Scientist: The target is a DUF3574 domain-containing protein from Acetobacter, possibly just one domain of it.

Target sequence: MLVTGCACRPTLRTCSALNAAPSLQVTLMFGMMRSDGRPVPESAWQAFLRTDITPRFPNGLTVLPAQGQWRERATGAIQSEPSRLVWIVTSDTAHLSQRLEAIRAAWRSRFDQQSVGVSLTAACSAF

Starting minibinder: LKIEAYAYEDEEDGKTELTIVFIFKDEKTNLPILVIFIIFTLDKKGKLEIELIIYDKNGKEIFREKKKN

A model of the two together, with the target as the first chain:
Amino acid sequence: MLVTGCACRPTLRTCSALNAAPSLQVTLMFGMMRSDGRPVPESAWQAFLRTDITPRFPNGLTVLPAQGQWRERATGAIQSEPSRLVWIVTSDTAHLSQRLEAIRAAWRSRFDQQSVGVSLTAACSAF
Amino acid sequence: LKIEAYAYEDEEDGKTELTIVFIFKDEKTNLPILVIFIIFTLDKKGKLEIELIIYDKNGKEIFREKKKN
């Protein structure tokens, strides 16, 4: 079953003009602090990547260290924490929502977090 | 059915933590069917804690139990 419904998706003609193909760019956003303020250690991150992310996206992904920042609603204070972005460009949409939710659910449970960010963008890509 | 196993050690807040992970995968799709975490924690006082956590193919936690000695 193909994921459809984005009116801003690049056309096949546009992608072909760039010698590329229609694809999805997925960004997963993981916070590196547990709810109790303890950090997620690098070894635990690498294990999660190996156990939960790579098997569901084996054809390639890029991991970027980052800093997440937001305004805490209760205090108005700017909060910041280390984060990891996982950047995936894929044309393999089989069970995509299930694969992404499995990763997000496992992360939330394992590291006692309330959310894992996810963003999808239509793209033209070539490798 | 394929089974993979990994182990790693960590130190947090003066505690030593050993984690063993078993991943059961579908042979055709190579996707995880079941993931089992066994976590041994030894604190500064030498107290041992063992935690077992099981995730299904959808990443849902279906079991968790912790024992202290």

Colleague: Every structure and outcome here is computed rather than measured.

Scientist: What does Tyr6→Phe do in the binder's first strand?

Colleague: It makes a far better predicted binder and is carried forward. Tyr6 lies against the target's Arg50 and Thr51. Phe6 keeps both and adds Ala47, while the binder's Val35 comes to rest on Thr51. The hydroxyl makes no hydrogen bond to the target, so a plain ring probably fits this helical surface more comfortably.

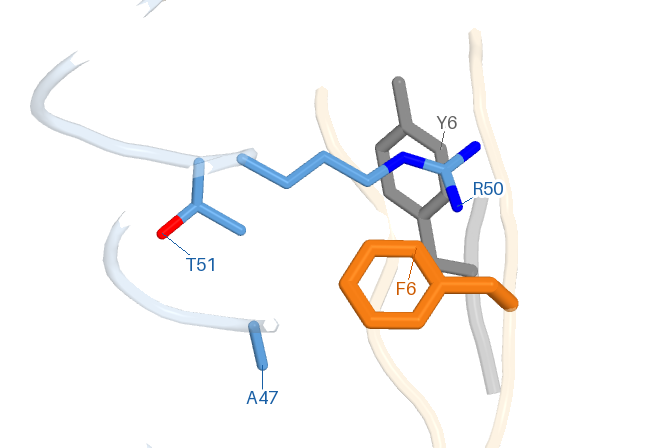
Tyr6→Phe beside Ala47, Arg50 and Thr51, with the old side chain gray, the new one orange and target residues blue. Only one of the repeated predictions is pictured each time, with dashes for its possible hydrogen bonds; the text follows the consensus of the predictions, so the two can differ.

Scientist: What about Asp10→Met/Tyr55→Trp, in the first and fourth strands?

Colleague: The pair is predicted to impair binding severely, leaving no reliable complex. Asp10 touches the target's Pro41 and hydrogen-bonds to Ser43, while Tyr55 lies against Ala106, Ser109 and Arg110, bonding to Ser109 and the Arg110 backbone. Losing the carboxylate or enlarging the ring could each be responsible.

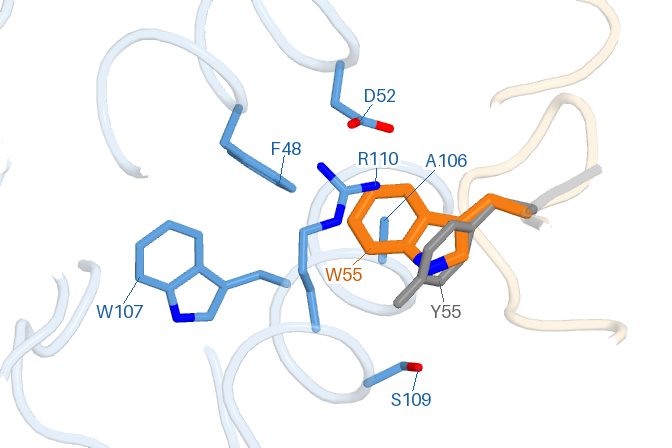
Tyr55→Trp, overlaid on the earlier pose, near target Asp52, Ala106, Ser109 and Arg110.

Scientist: And Phe37→Tyr, in the third strand?

Colleague: That is computed to be favorable, and it joins Phe6 in the best design so far. Both rings rest against the target's Arg110, and the binder's Arg64 gains a hydrogen bond to Ser109. A hydroxyl may suit these polar surroundings, though it shows no bond of its own to the target.

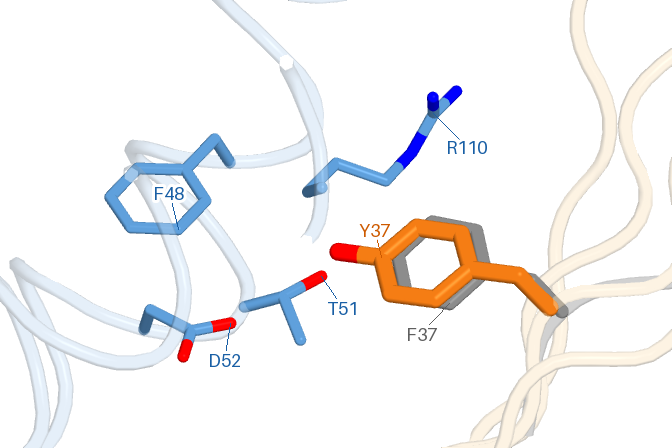
Phe37→Tyr beside target Phe48, Thr51, Asp52 and Arg110.

Scientist: How does Lys25→Arg fare in the second strand?

Colleague: It gives a much poorer predicted binder, with no dependable placement on the target. Lys25 only grazes the target's Pro55, and arginine keeps the charge. The broader tip may not fit, but such a faint contact doesn't explain the loss.

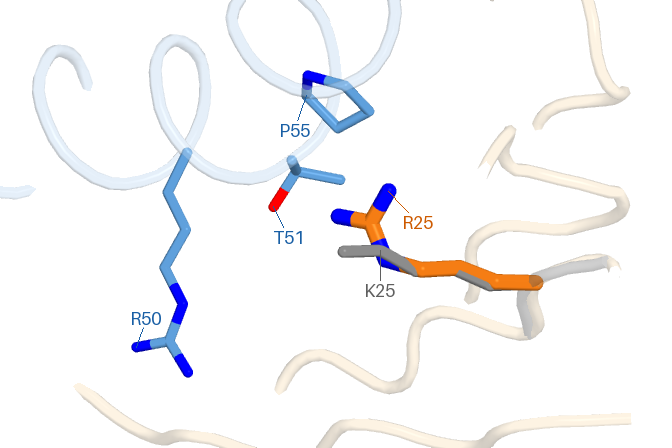
Lys25→Arg, overlaid on the earlier pose, near target Arg50, Thr51 and Pro55.

Scientist: What happens with Glu4→Phe/Glu12→Asn, both in the first strand?

Colleague: The mutant is computed to be strongly unfavorable, and its position on the target becomes uncertain. Glu4 brushes the target's Arg50, and Glu12 leans on Pro39, next to Arg38. Removing negative charge near those arginines plausibly hurts, but the substitutions can't be judged separately.

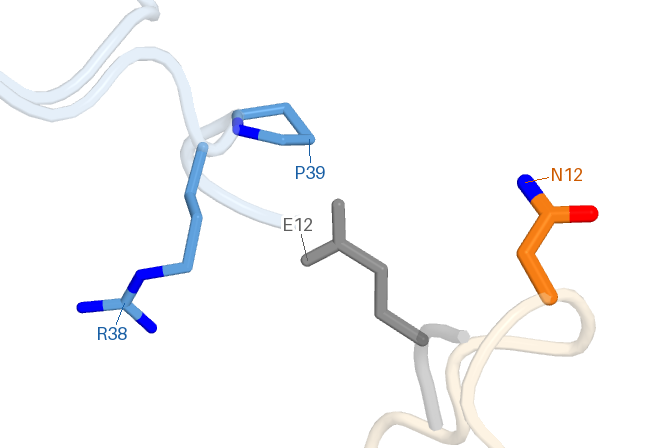
Glu12→Asn, overlaid on the earlier pose, near target Arg38 and Pro39.

Scientist: What about Asn58→Ser, in the loop after the fourth strand?

Colleague: Predicted binding is essentially unchanged, so Asn58 stays. Either side chain only skims the target's Glu101, Ala102 and Ala105, apparently leaving little to lose by shortening it.

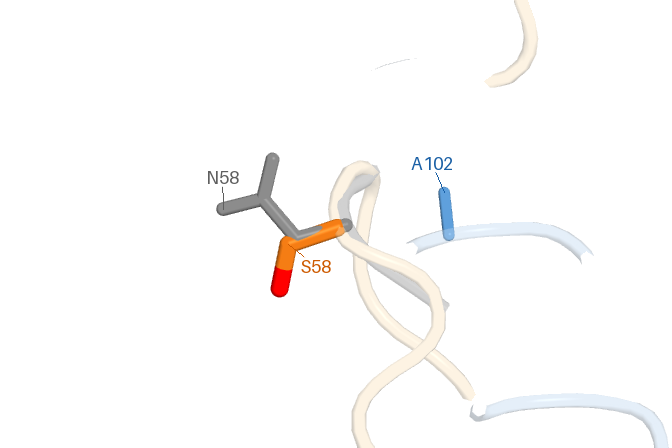
Asn58→Ser near target Ala102.

Scientist: And Asn58→Leu at the same spot?

Colleague: That is also computed to be neutral and isn't kept. Leucine skims the same target residues, so the extra nonpolar surface seems to find nowhere to bury itself.

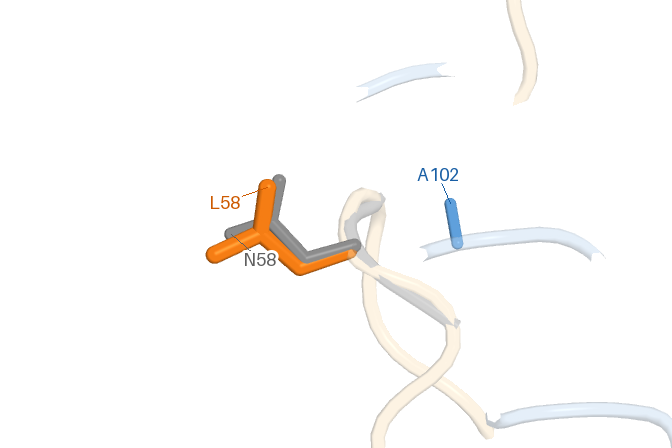
Asn58→Leu near target Ala102.

Scientist: What does Asp10→Glu do by itself?

Colleague: It is predicted to impair binding greatly. Glutamate still touches the target's Pro41 and bonds to Ser43, but other binder contacts disappear: Tyr8's hydrogen bond to Arg110, Glu12's contact with Pro39 and Arg64's bond to Ser109. Accommodating the longer side chain may shift the whole binder, which suggests that length matters here even when charge is preserved.

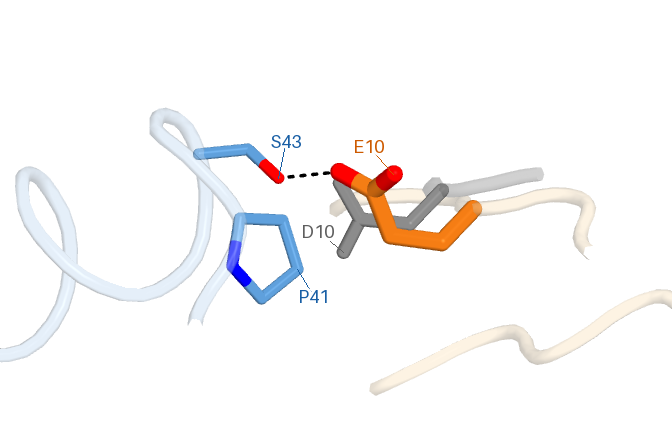
Asp10→Glu beside target Pro41 and Ser43.

Scientist: How about Pro32→Arg, in the loop between the second and third strands?

Colleague: A far poorer predicted binder results, without a convincing bound arrangement. Pro32 nestles against the target's Pro55 and Arg56. Arginine gives up that compact ring and its restraint on the loop, and brings positive charge toward Arg56. Any of these could contribute.

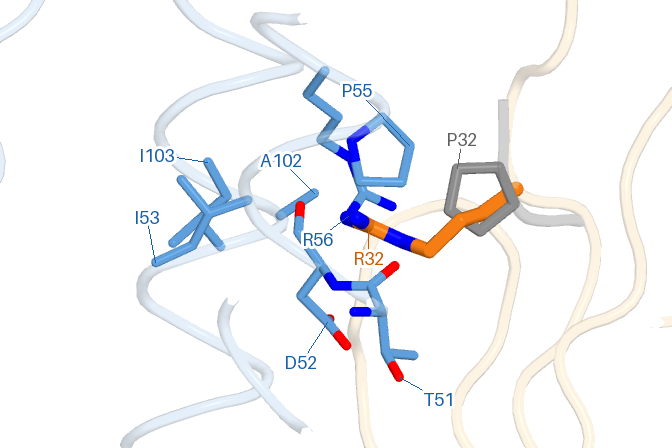
Pro32→Arg, overlaid on the earlier pose, near target Asp52, Pro55 and Arg56.

Scientist: And Glu4→Asp/Leu31→Val, shortening a strand residue and a loop residue?

Colleague: Together they are computed to be highly unfavorable. Asp4 forms a salt bridge with the target's Arg50, which Glu4 only brushes at this stage. However, Val31 loses leucine's contact with Arg56 and merely grazes Pro55, and the binder's Tyr8 loses its bond to Arg110. The lost contacts may outweigh the salt bridge, though neither substitution is tested alone.

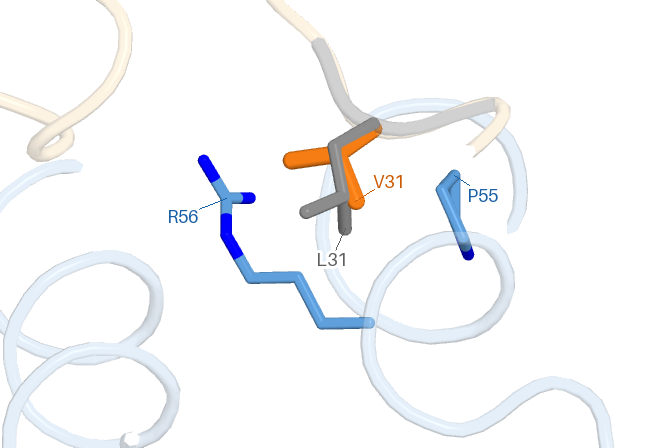
Leu31→Val beside target Pro55 and Arg56.

Scientist: What comes of Lys57→Arg/Glu61→Asn, in the loop after the fourth strand?

Colleague: This mutant is a better predicted binder and becomes the best design so far. Arg57 keeps lysine's backbone hydrogen bond to the target's Arg56, and Asn61 bonds to Ser109 through its backbone, replacing glutamate's side-chain bond. The binder's Tyr55 gives up its bond to Ser109 and its hold on Arg110, and instead touches and hydrogen-bonds to Asp52. The binder's Ile53 now meets Arg110. That rearrangement may be the benefit, but neither substitution can take the credit alone.

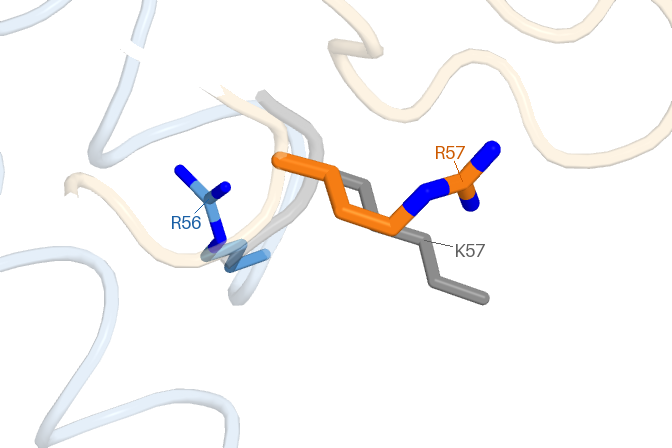
Lys57→Arg beside target Arg56.

Scientist: What does Val21→His do in the second strand?

Colleague: It is predicted to impair binding sharply. Val21 has only faint contact with the target's Thr51, while histidine presses on Ala47. The binder's Tyr55 returns from Asp52 to Arg110, Ile53 loses Arg110, and Tyr37 bonds to Asp52 instead. A larger, polar ring probably disturbs the fit against this helix.

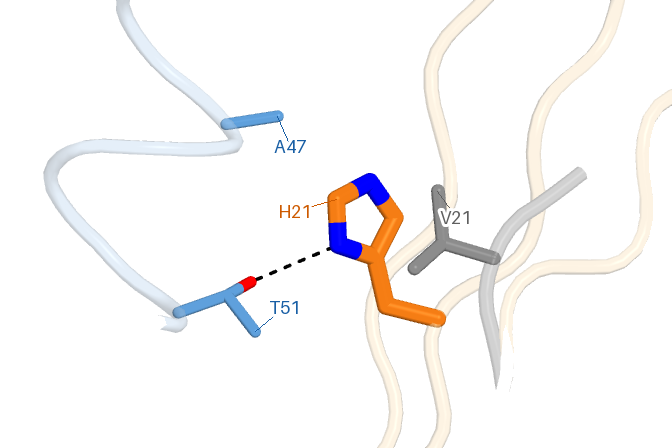
Val21→His beside target Ala47 and Thr51.

Scientist: What about Phe6→Tyr, restoring the starting residue?

Colleague: The reversal is a much poorer predicted binder. The ring keeps the target's Arg50 but loses Ala47. The binder's Tyr55 again leaves Asp52, going back to Ser109 and Arg110, and Ile53 comes off Arg110. The predictions thus prefer phenylalanine in both backgrounds, each time with Ala47 in contact.

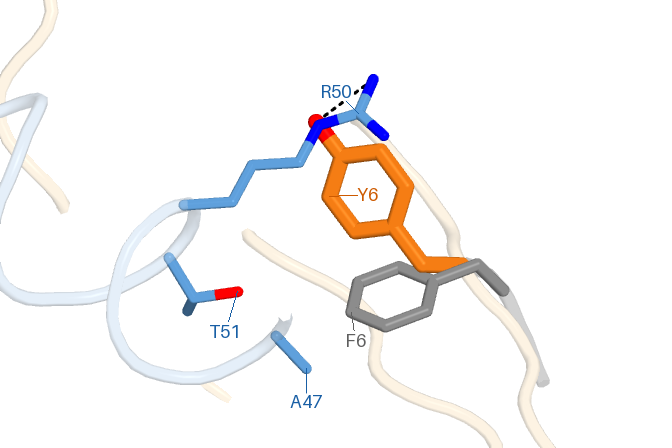
Phe6→Tyr beside target Ala47, Arg50 and Thr51.

Scientist: And Asn30→Leu, in the loop that holds Pro32?

Colleague: It makes no appreciable difference to predicted binding, so Asn30 remains. Both residues just graze the target's Pro55, probably too lightly for a hydrophobic side chain to help.

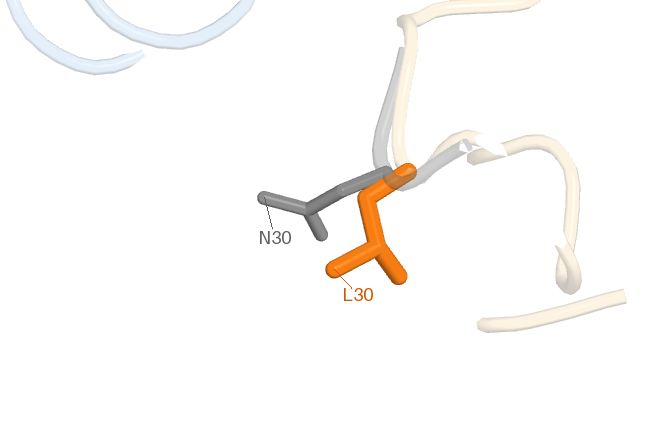
Asn30→Leu, with no target residue near enough to draw.

Scientist: How does Val35→Ile fare in the third strand?

Colleague: It is computed to be unfavorable. Val35 has no consistent target contact in the best design so far, whereas isoleucine reaches Thr51, and the binder's Tyr37 also bonds to Thr51. Yet Tyr55 trades Asp52 for bonds to Ser109 and Arg110, and Ile53 loses Arg110. The extra bulk seems to gain a local contact at the expense of the wider fit.

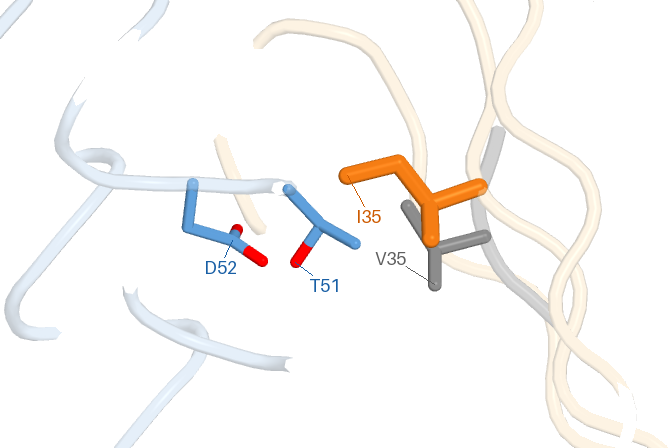
Val35→Ile beside target Thr51 and Asp52.

Scientist: What about Asp10→Val/Pro32→Trp?

Colleague: The combination is predicted to impair binding heavily, and no trustworthy complex emerges. Valine can't reproduce Asp10's hydrogen bond to the target's Ser43, and tryptophan is far bulkier than the proline lying against Pro55 and Arg56. Other substitutions at each position also fare badly alone, so either could be at fault.

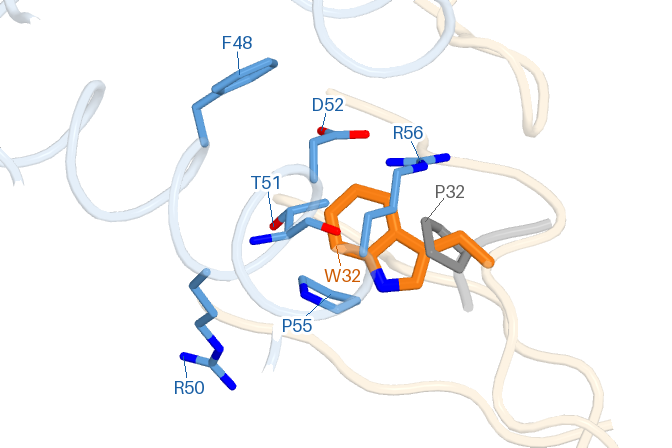
Pro32→Trp, overlaid on the earlier pose, near target Thr51, Asp52, Pro55 and Arg56.

Scientist: And Tyr55→Asn?

Colleague: That gives a poorer predicted binder. Tyrosine bonds to the target's Asp52 and lies against Asp52, Ala106 and Ser109, whereas asparagine offers only a bond to Ser109. The binder's Gly59 and Asn61 lose their backbone bonds to Ser109, and Arg64 loses its bond to the Arg110 backbone. Tyr37 picks up bonds to Thr51 and Asp52, but these apparently can't replace a ring that spans the gap between target helices.

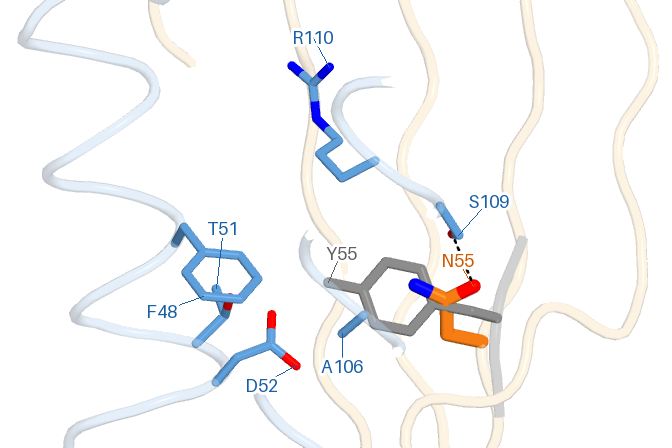
Tyr55→Asn among target Asp52, Ala106, Ser109 and Arg110.

Scientist: What does Asn30→Ser do?

Colleague: Predicted binding stays about level, and the substitution isn't kept. Serine, like asparagine, only brushes the target's Pro55. Elsewhere the binder's Lys15 comes close to the like-charged Arg38, with no evident cost.

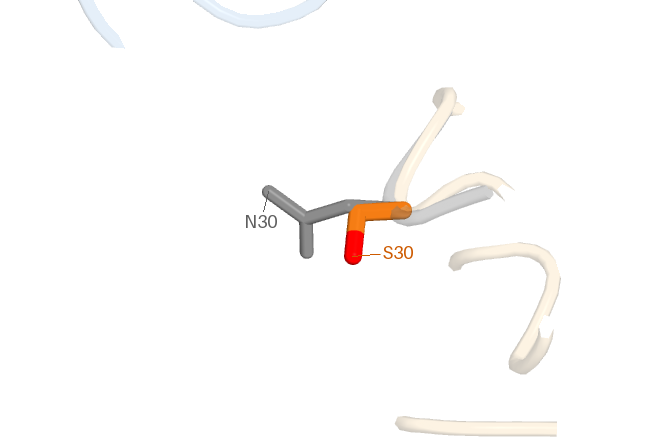
Asn30→Ser, with no target residue near enough to draw.

Scientist: Which design comes out best overall?

Colleague: The one carrying Tyr6→Phe/Phe37→Tyr/Lys57→Arg/Glu61→Asn. It is a far better predicted binder than the start, with a confidently modelled interface.

Final sequence: LKIEAFAYEDEEDGKTELTIVFIFKDEKTNLPILVIYIIFTLDKKGKLEIELIIYDRNGKNIFREKKKN

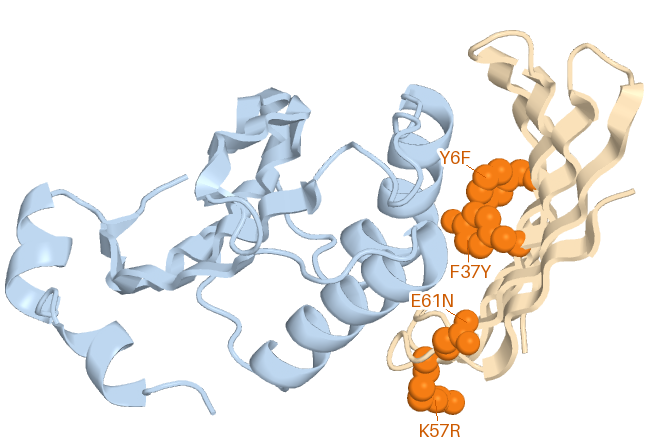
The final complex, with the target pale blue, the binder pale orange and side chains that differ from the start as orange spheres.

Scientist: So what does this target want from a binder?

Colleague: The predictions favor aromatic rings fitted closely against its helices. Binder position 6 prefers phenylalanine over the target's Ala47 and Arg50. Tyr8 covers Ser43, Ala44 and Ala47 and bonds to Arg110, while Ile23 rests on Thr51. Position 37 prefers tyrosine against Arg110, alongside Ile53, and Tyr55 links Asp52 with Ala106 and Ser109.

Around that core, they favor a short aspartate at binder position 10 for the target's Ser43, and keeping Leu31 and Pro32 against Pro55 and Arg56. Arg57 and Asn61 are favored as a pair, in a loop whose backbone bonds to Arg56, Ala106 and Ser109, with the binder's Arg64 bonding to the target backbone nearby. In the final model, the binder's Glu4 forms a salt bridge with Arg50, and Glu17 with Arg34 and Arg38, though their individual worth is untested.

The predictions disfavor extra bulk at binder positions 10, 21, 25, 32 and 35, a hydroxyl at 6, and trading the ring at 55 for a small amide. Positions 30 and 58 tolerate the substitutions tried but gain nothing from them. A new contact is not enough here, since several poorer predicted binders gain one while losing others across the interface.